The target is a META domain-containing protein from a Cyclobacteriaceae bacterium.

Target sequence: MNKLLVSLLAVTLFIGCKPDEPSITEVDWKLTLLNGKDYASLQQPITITFSPDNKVAGHAGCNRYFGSYKKSQAELSFSQMGATKMFCDGKMEIEDSFLKALAEVDRFVVSENKLRLQKGERILMEFAK

Starting minibinder sequence: GEEEKKIIKELQKIVNELQNKLENELAKIIEKELKKYVKEKLKEKPSEEEKEKIDNIIFQIAFMIAFAIVQPIIQEIMKKLQ

Co-folded model of the target and the binder:
């Protein structure tokens, strides 16, 4: 009898049933790995936070950085990046390496408590919650 | 002793993590108020393209202000923890 209703529900469920979208937003992600080096024990964490309005911000070691991101499926890119301009003895090299690597990102993988940012198949950096 | 040094190091890590959280929350508050203030000061309604540019500028200013307020306070706390 209600084959039309069942069909409508099936279509509604199919349209609303997206592939698993990794949730990366509104999490304070802390850097653990950058270009093969372990940074999980930094006294001041390097961080990234994605907002739902396609804005990104965080600490890069010494300076605060901010910009925009685009995310689609596993693709991820950053644009309109800016940063504060302080000098911190002993932190500028990692900050420069981090921000340079961030600019190269074109995809991501997320799992339970890990975020991986990549260029193609190459792992540039990893973060934990 | 060694236990005191370990505790101090843990407190320093907590304070640094708190800096990020405080700056994010303060920046959100500043951004909200700046959007409201800018909207009140604009004599003509901006186009959607102009609004996007204005919103991006406000976003960046808010984070720069939040950092300028919070970072020096955190640095003073870290000096006292040494």
């Amino acid at each position: 009898m209600n084959k039309l209703l069942v069909s409508l529900l099936a279509v509604t469920l199919f349209i609303g049933c997206k592939p698993d979208e990794p949730s990366i937003t509104e999490v304070d992600w802390k850097l653990t790995l950058l270009n093969g080096k372990d940074y999980a024990s930094l006294q001041q964490p390097i961080t990234i936070t994605f907002s739902p309005d396609n804005k990104v911000a965080g600490h890069a070691g010494c300076n605060r950085y901010f910009g925009s991101y685009k995310k689609s499926q596993a693709e991820l890119s950053f644009s309109q990046m800016g940063a504060t301009k302080m000098f911190c003895d002993g932190k500028m090299e990692i900050e420069d390496s981090f921000l340079k690597a961030l600019a190269e990102v074109d995809r991501f993988v997320v799992s339970e408590n890990k975020l991986r940012l990549q260029k193609g198949e190459r792992i540039l950096m990893e973060f934990a919650k | 002793g060694e236990e005191e040094k370990k505790i101090i190091k843990e407190l320093q890590k907590i304070v640094n993590e708190l800096q990020n959280k405080l700056e994010n929350e303060l920046a959100k508050i500043i951004e909200k108020e700046l959007k409201k203030y800018v909207k009140e000061k604009l004599k003509e309604k901006p186009s959607e393209e102009e609004k996007e540019k204005i919103d991006n500028i406000i976003f960046q200013i808010a984070f720069m202000i939040a950092f300028a307020i919070v970072q020096p306070i955190i640095q003073e706390i870290m000096k006292k923890l040494q």

All structures and binding effects described here are computed predictions, and none has been tested by experiment.

Trial 1 makes the replacements E23T/Q60F/F67Q in the starting binder, and the modelled interaction gets much weaker. Originally, binder E23 on the first helix forms a salt bridge with target R64 and a hydrogen bond with target H59. On the second helix, Q60 rests on target F66, while F67 covers target H59, R64, T84 and M86. The variant cannot be placed reliably, so its contacts are unknown, but losing both an acid and an aromatic ring beside R64 is a plausible cost.

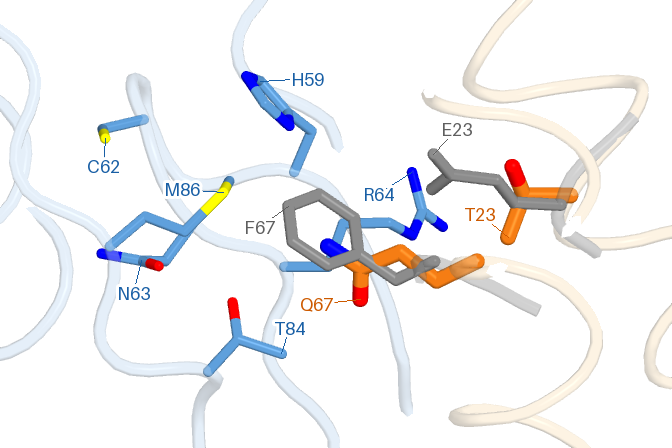
Binder F67Q and E23T near target H59, R64, T84 and M86, with old side chains gray, new ones orange and target residues blue. Each close-up shows one of several predicted models, with close polar atoms joined by dashes; the text follows the consensus of the predictions, so the two can differ.

Trial 2, Q19N/Q71L, is predicted to bind more weakly than the start, which remains the working design. Binder Q19 hydrogen-bonds to target Q44, and binder Q71 lies against target M86. The shorter asparagine may fall short of its partner, though there is no dependable model of the variant to confirm this.

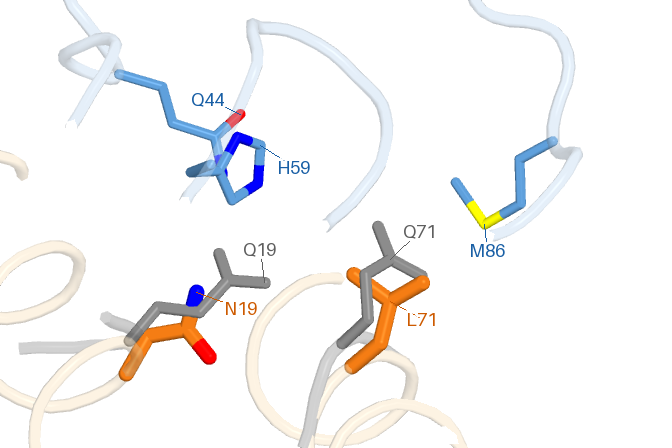
Binder Q19N and Q71L with target Q44, H59 and M86.

With E23K/F67N, trial 3 is expected to be a much weaker binder. Its binding geometry is uncertain, but lysine puts a positive charge where glutamate paired with target R64. Asparagine also offers far less nonpolar surface than phenylalanine to target T84 and M86. Either could account for the loss.

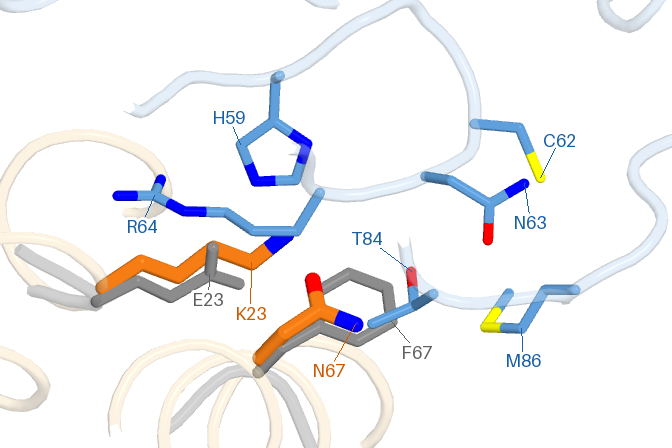
Binder F67N and E23K, overlaid on the working design's pose, beside target H59, R64, T84 and M86.

Trial 4 introduces E17D/F67M/Q71Y, and predicted binding is far weaker. In the working design, E17 touches target K30, and F67 and Q71 share target M86. No trustworthy complex emerges. Methionine may be a poor substitute for a flat ring despite being hydrophobic, but its effect cannot be separated from the other two.

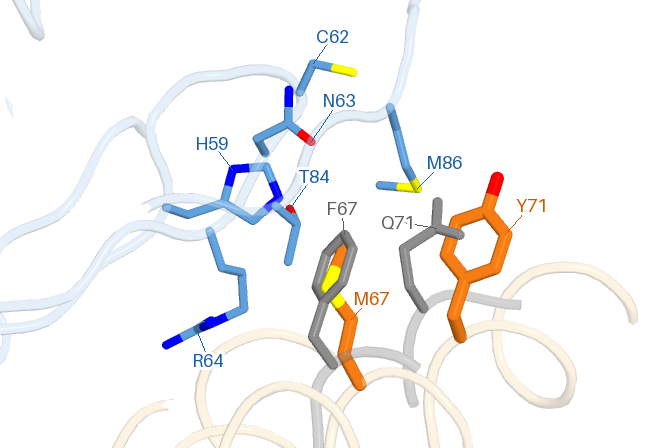
Binder F67M and Q71Y near target H59, R64, T84 and M86.

In trial 5, E23M/Q60L weakens the modelled interaction greatly. It removes the binder's charge partner for target R64 and puts a branched hydrocarbon where glutamine met target F66. With the variant's placement unresolved, neither replacement can be singled out.

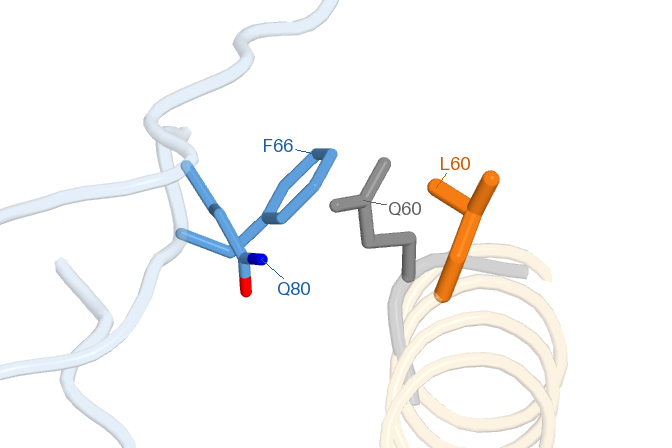
Binder Q60L beside target F66 and Q80.

Trial 6, E17A/F59L, is predicted to bind much more weakly. Binder F59 lies across target K55, F66 and G67, a strand surface where glycine leaves room for a broad ring. Leucine probably covers it less well, and alanine may lose the contact with target K30, although the new contacts cannot be established.

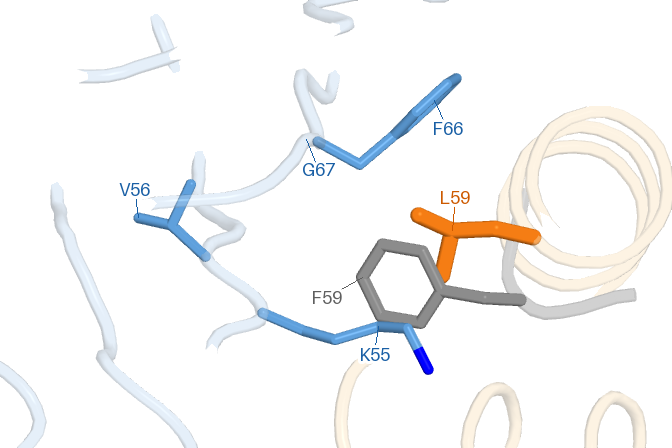
Binder F59L with target K55, V56, F66 and G67.

The replacements in trial 7 are Q12N/E23R, and a much weaker binder is expected. Binder Q12 only grazes target Q43, so suspicion falls on position 23, where arginine would face the like charge of target R64. This is an inference from the working design, since the variant has no credible bound arrangement.

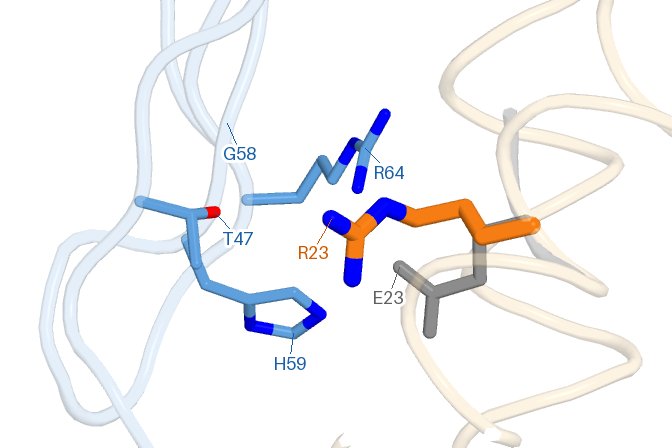
Binder E23R, superimposed on the working design's pose, near target T47, H59 and R64.

Trial 8 combines E17Q/F63K/F67L, and the modelled interaction becomes far weaker. Binder F63 sits against target A57, R64 and F66, and binder F67 also leans on that arginine. Removing both rings while adding a positive charge nearby is a likely liability, but the model is too uncertain to show it.

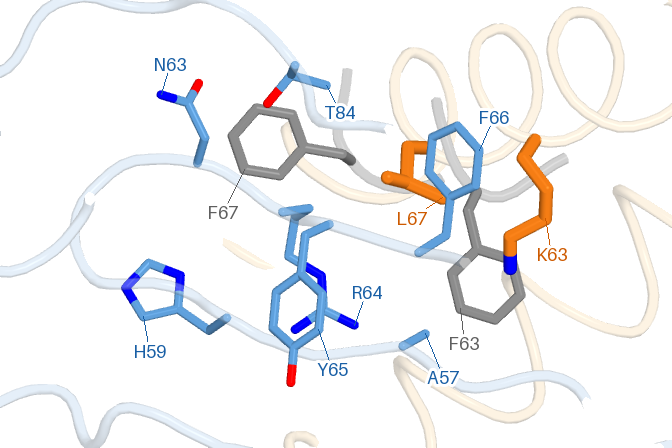
Binder F67L and F63K among target A57, H59, R64, F66 and T84.

For trial 9, K13H/N20G/Q60N, the prediction is much weaker binding. Binder N20 hydrogen-bonds to target T47 and R64, whereas binder K13 scarcely reaches target Q43. Glycine has no side chain to bond with and tends to destabilize helices, and shortening binder Q60 may reduce contact with target F66. The variant yields no reliable complex to test these explanations.

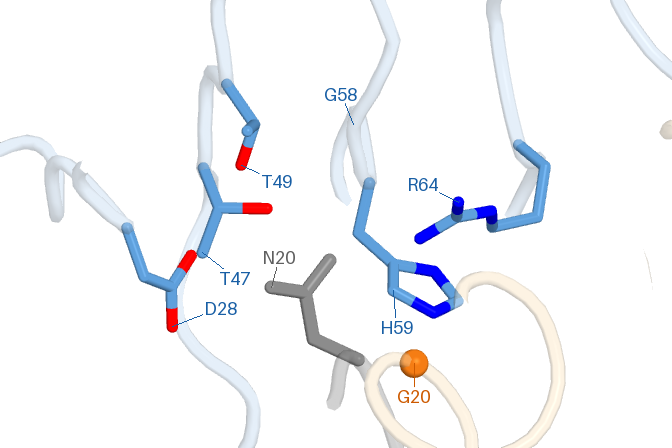
Binder N20G near target T47, T49, H59 and R64.

Trial 10, F63N/F67W, is predicted to bind much more tightly and becomes the working design. Binder N63 gives up the old ring's contact with target A57, stays against F66 and gains a hydrogen bond to R64. Binder W67 covers target R64, T84 and M86, though it lacks phenylalanine's contact with H59. Elsewhere, binder N24 gains a hydrogen bond to target T49, binder F59 reaches target V56, and binder N20 loses its bond to target R64. A neutral hydrogen-bond partner and a larger ring may suit the arginine's polar tip and flat face, but the gain belongs to the pair.

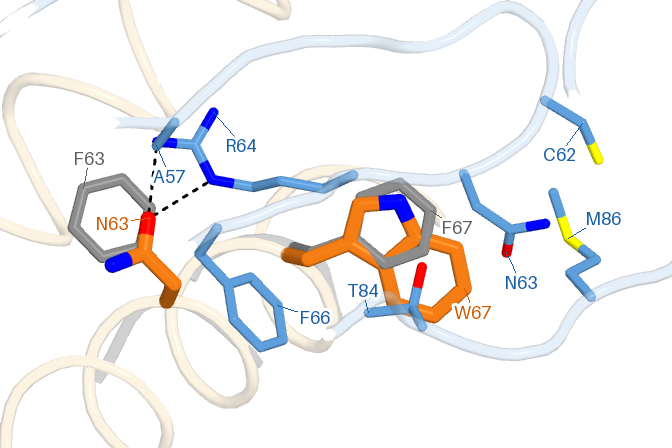
Binder F67W and F63N with target A57, R64, F66, T84 and M86.

Trial 11 adds N56M/Q60H/M64I, and the modelled interaction gets stronger. Binder N56 engaged only target Q80. Methionine forfeits the hydrogen bond there but keeps the contact and extends across target K55, G67 and S68. Binder H60 stays on target F66 and adds a hydrogen bond to the backbone of target Q80, while binder I64 touches F66 as methionine did. Wider coverage and the new bond plausibly explain the gain. All three replacements are carried forward.

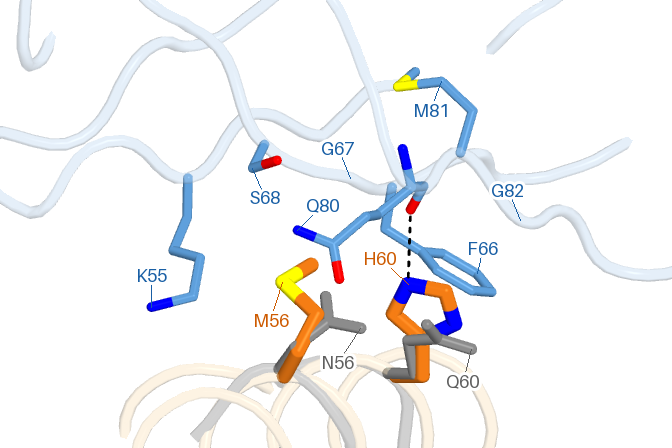
Binder N56M and Q60H near target K55, F66, G67, S68 and Q80.

Trial 12, K13Y/F59P, is expected to be a weaker binder than this working design. Binder Y13 gains contact with target Q43 and P45, and salt bridges appear from binder E17 and K21 to target K30 and D28, respectively. However, binder P59 keeps only target K55, losing V56, F66 and G67, and binder M56 loses target K55 and G67. Reduced strand coverage, perhaps with helix strain from proline, seems to outweigh the additions.

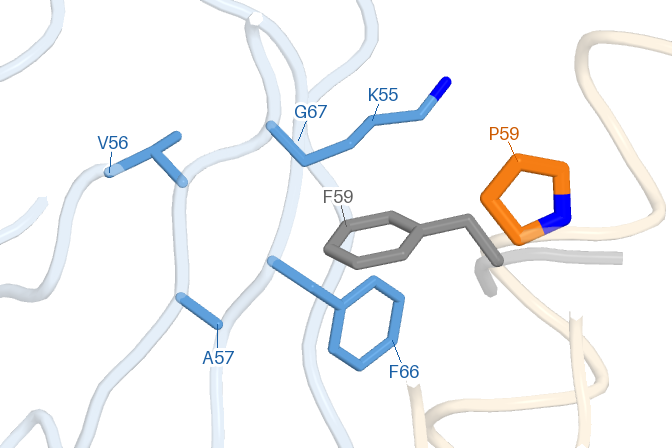
Binder F59P beside target K55, V56, F66 and G67.

In trial 13, Q12S/E23D/M56I leaves predicted binding about the same and is not kept. Binder position 12 remains marginal to target Q43, and binder D23 preserves the salt bridge with target R64. Binder I56 retains only target Q80, which cautions against crediting methionine's wider reach alone for trial 11.

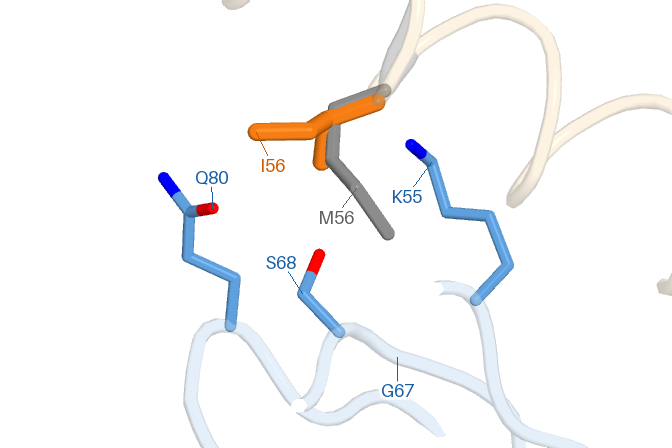
Binder M56I with target K55, G67, S68 and Q80.

Trial 14 makes N24I/E31A/F59L, and the modelled interaction weakens sharply. Binder N24 hydrogen-bonds to target D28, T49 and R64, which an isoleucine side chain cannot do, and leucine again replaces the ring at binder position 59. Any relief from removing binder E31's charge near target D53 appears insufficient. Where the variant would sit is unclear.

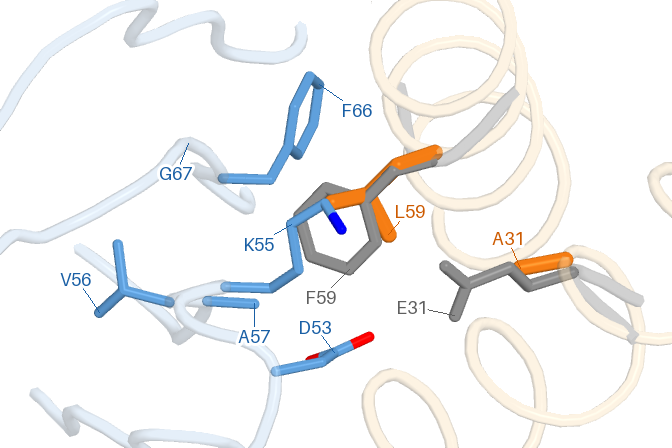
Binder F59L and E31A, laid over the working design's pose, near target D53, K55, F66 and G67.

Trial 15, E17L/E23M, is expected to bind about as well as the working design, which stays in place. Binder L17 touches target P45 as glutamate did, and binder M23 lies against target R64 without a salt bridge. That bridge therefore looks dispensable here. The contrast with trial 5 could reflect the accompanying replacement or the rebuilt surroundings of R64.

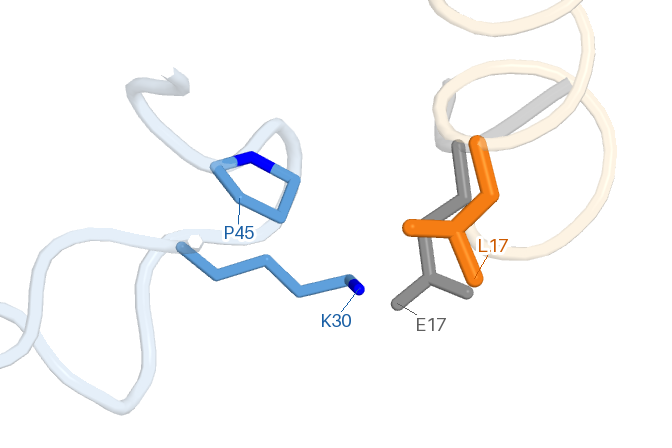
Binder E17L with target K30 and P45.

With E31L/M56Q/F59S, trial 16 is predicted to bind more weakly. Binder Q56 retains only target Q80, and binder S59 only target K55. Binder L31 removes a like charge near target D53, and binder D55 gains a salt bridge to target K55. As in trial 12, better charge pairing apparently fails to make up for uncovering the strands.

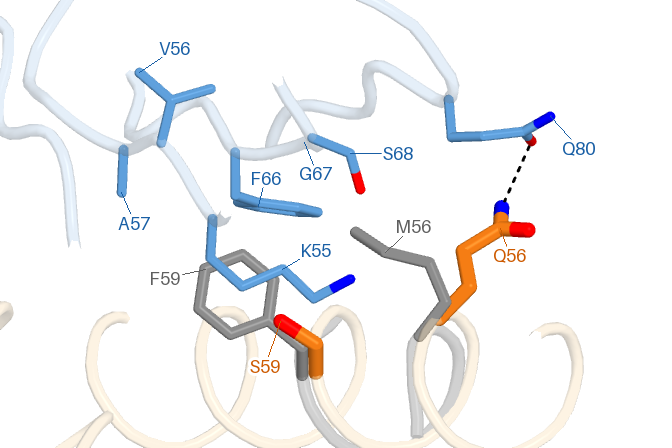
Binder M56Q and F59S near target K55, F66, G67, S68 and Q80.

Trial 17 introduces K9Y/N16H, and the modelled interaction is essentially unchanged. Both binder positions trade hydrogen bonds with target Q43 for packing against it, and H16 keeps the contact with target Q44. Binder Q12 settles against target Q43 and binder K21 pairs with target D28, while binder E17 leaves target P45. These exchanges may cancel out, and the replacements are not adopted.

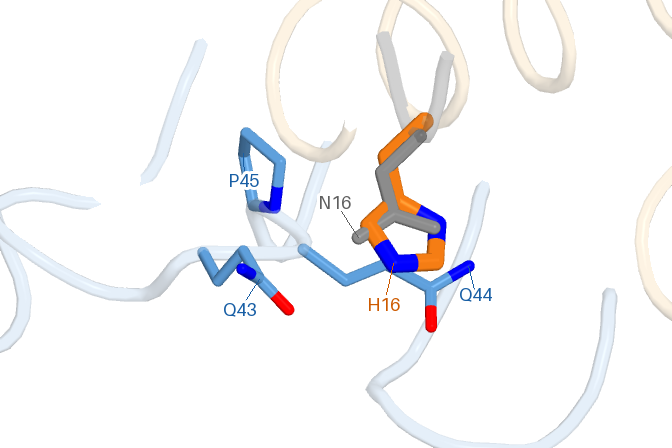
Binder N16H beside target Q43, Q44 and P45.

Trial 18, N20T/E23R/Q71N, is expected to be a far weaker binder. It alters the binder's hydrogen-bond partner for target T47, shortens the side chain on target M86 and again sets a positive charge by target R64. Repulsion would fit trials 3 and 7, but no dependable structure separates these effects.

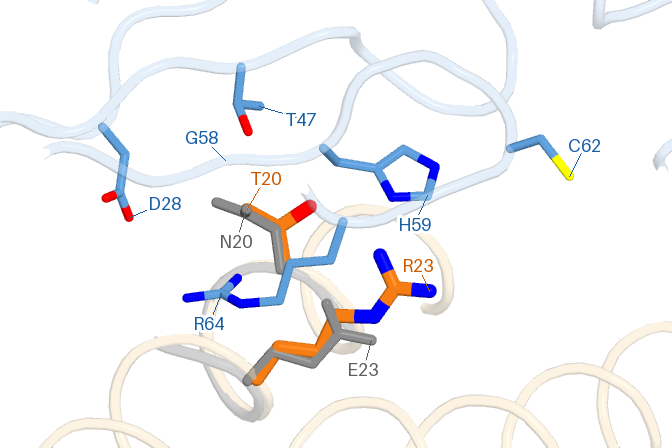
Binder N20T and E23R, overlaid on the working design's pose, near target D28, T47, H59 and R64.

The best design overall comes from trial 11 and carries N56M/Q60H/F63N/M64I/F67W. Its interface is modelled with confidence, and it is predicted to bind much more tightly than the start.

Final sequence: GEEEKKIIKELQKIVNELQNKLENELAKIIEKELKKYVKEKLKEKPSEEEKEKIDMIIFHIANIIAWAIVQPIIQEIMKKLQ

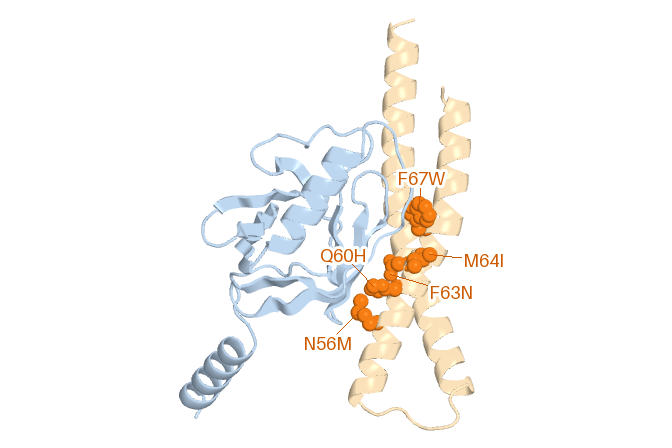
The final complex, with the target pale blue, the binder pale orange and side chains that differ from the start as orange spheres.

The predictions favor a binder whose second helix covers the target surface around R64, F66 and G67. They prefer tryptophan at binder position 67, reaching target T84 and M86, together with asparagine at 63 to hydrogen-bond with target R64. They also favor keeping binder F59 and combining it with M56, I64 and an H60 that bonds to the target's Q80 backbone, though isoleucine at 56 appears tolerable. On the first helix, they support keeping N20 and N24 as polar partners for target T47, D28, T49 and R64, with an acid at 23 or, in the improved design, methionine. Binder positions 9, 12, 16 and 17 look more permissive.

The predictions disfavor positive charge at binder positions 23 and 63, nonaromatic side chains at 59 and 67, and loss of the asparagines at 20 and 24. Every trial changes several residues, so these preferences are inferred from combinations.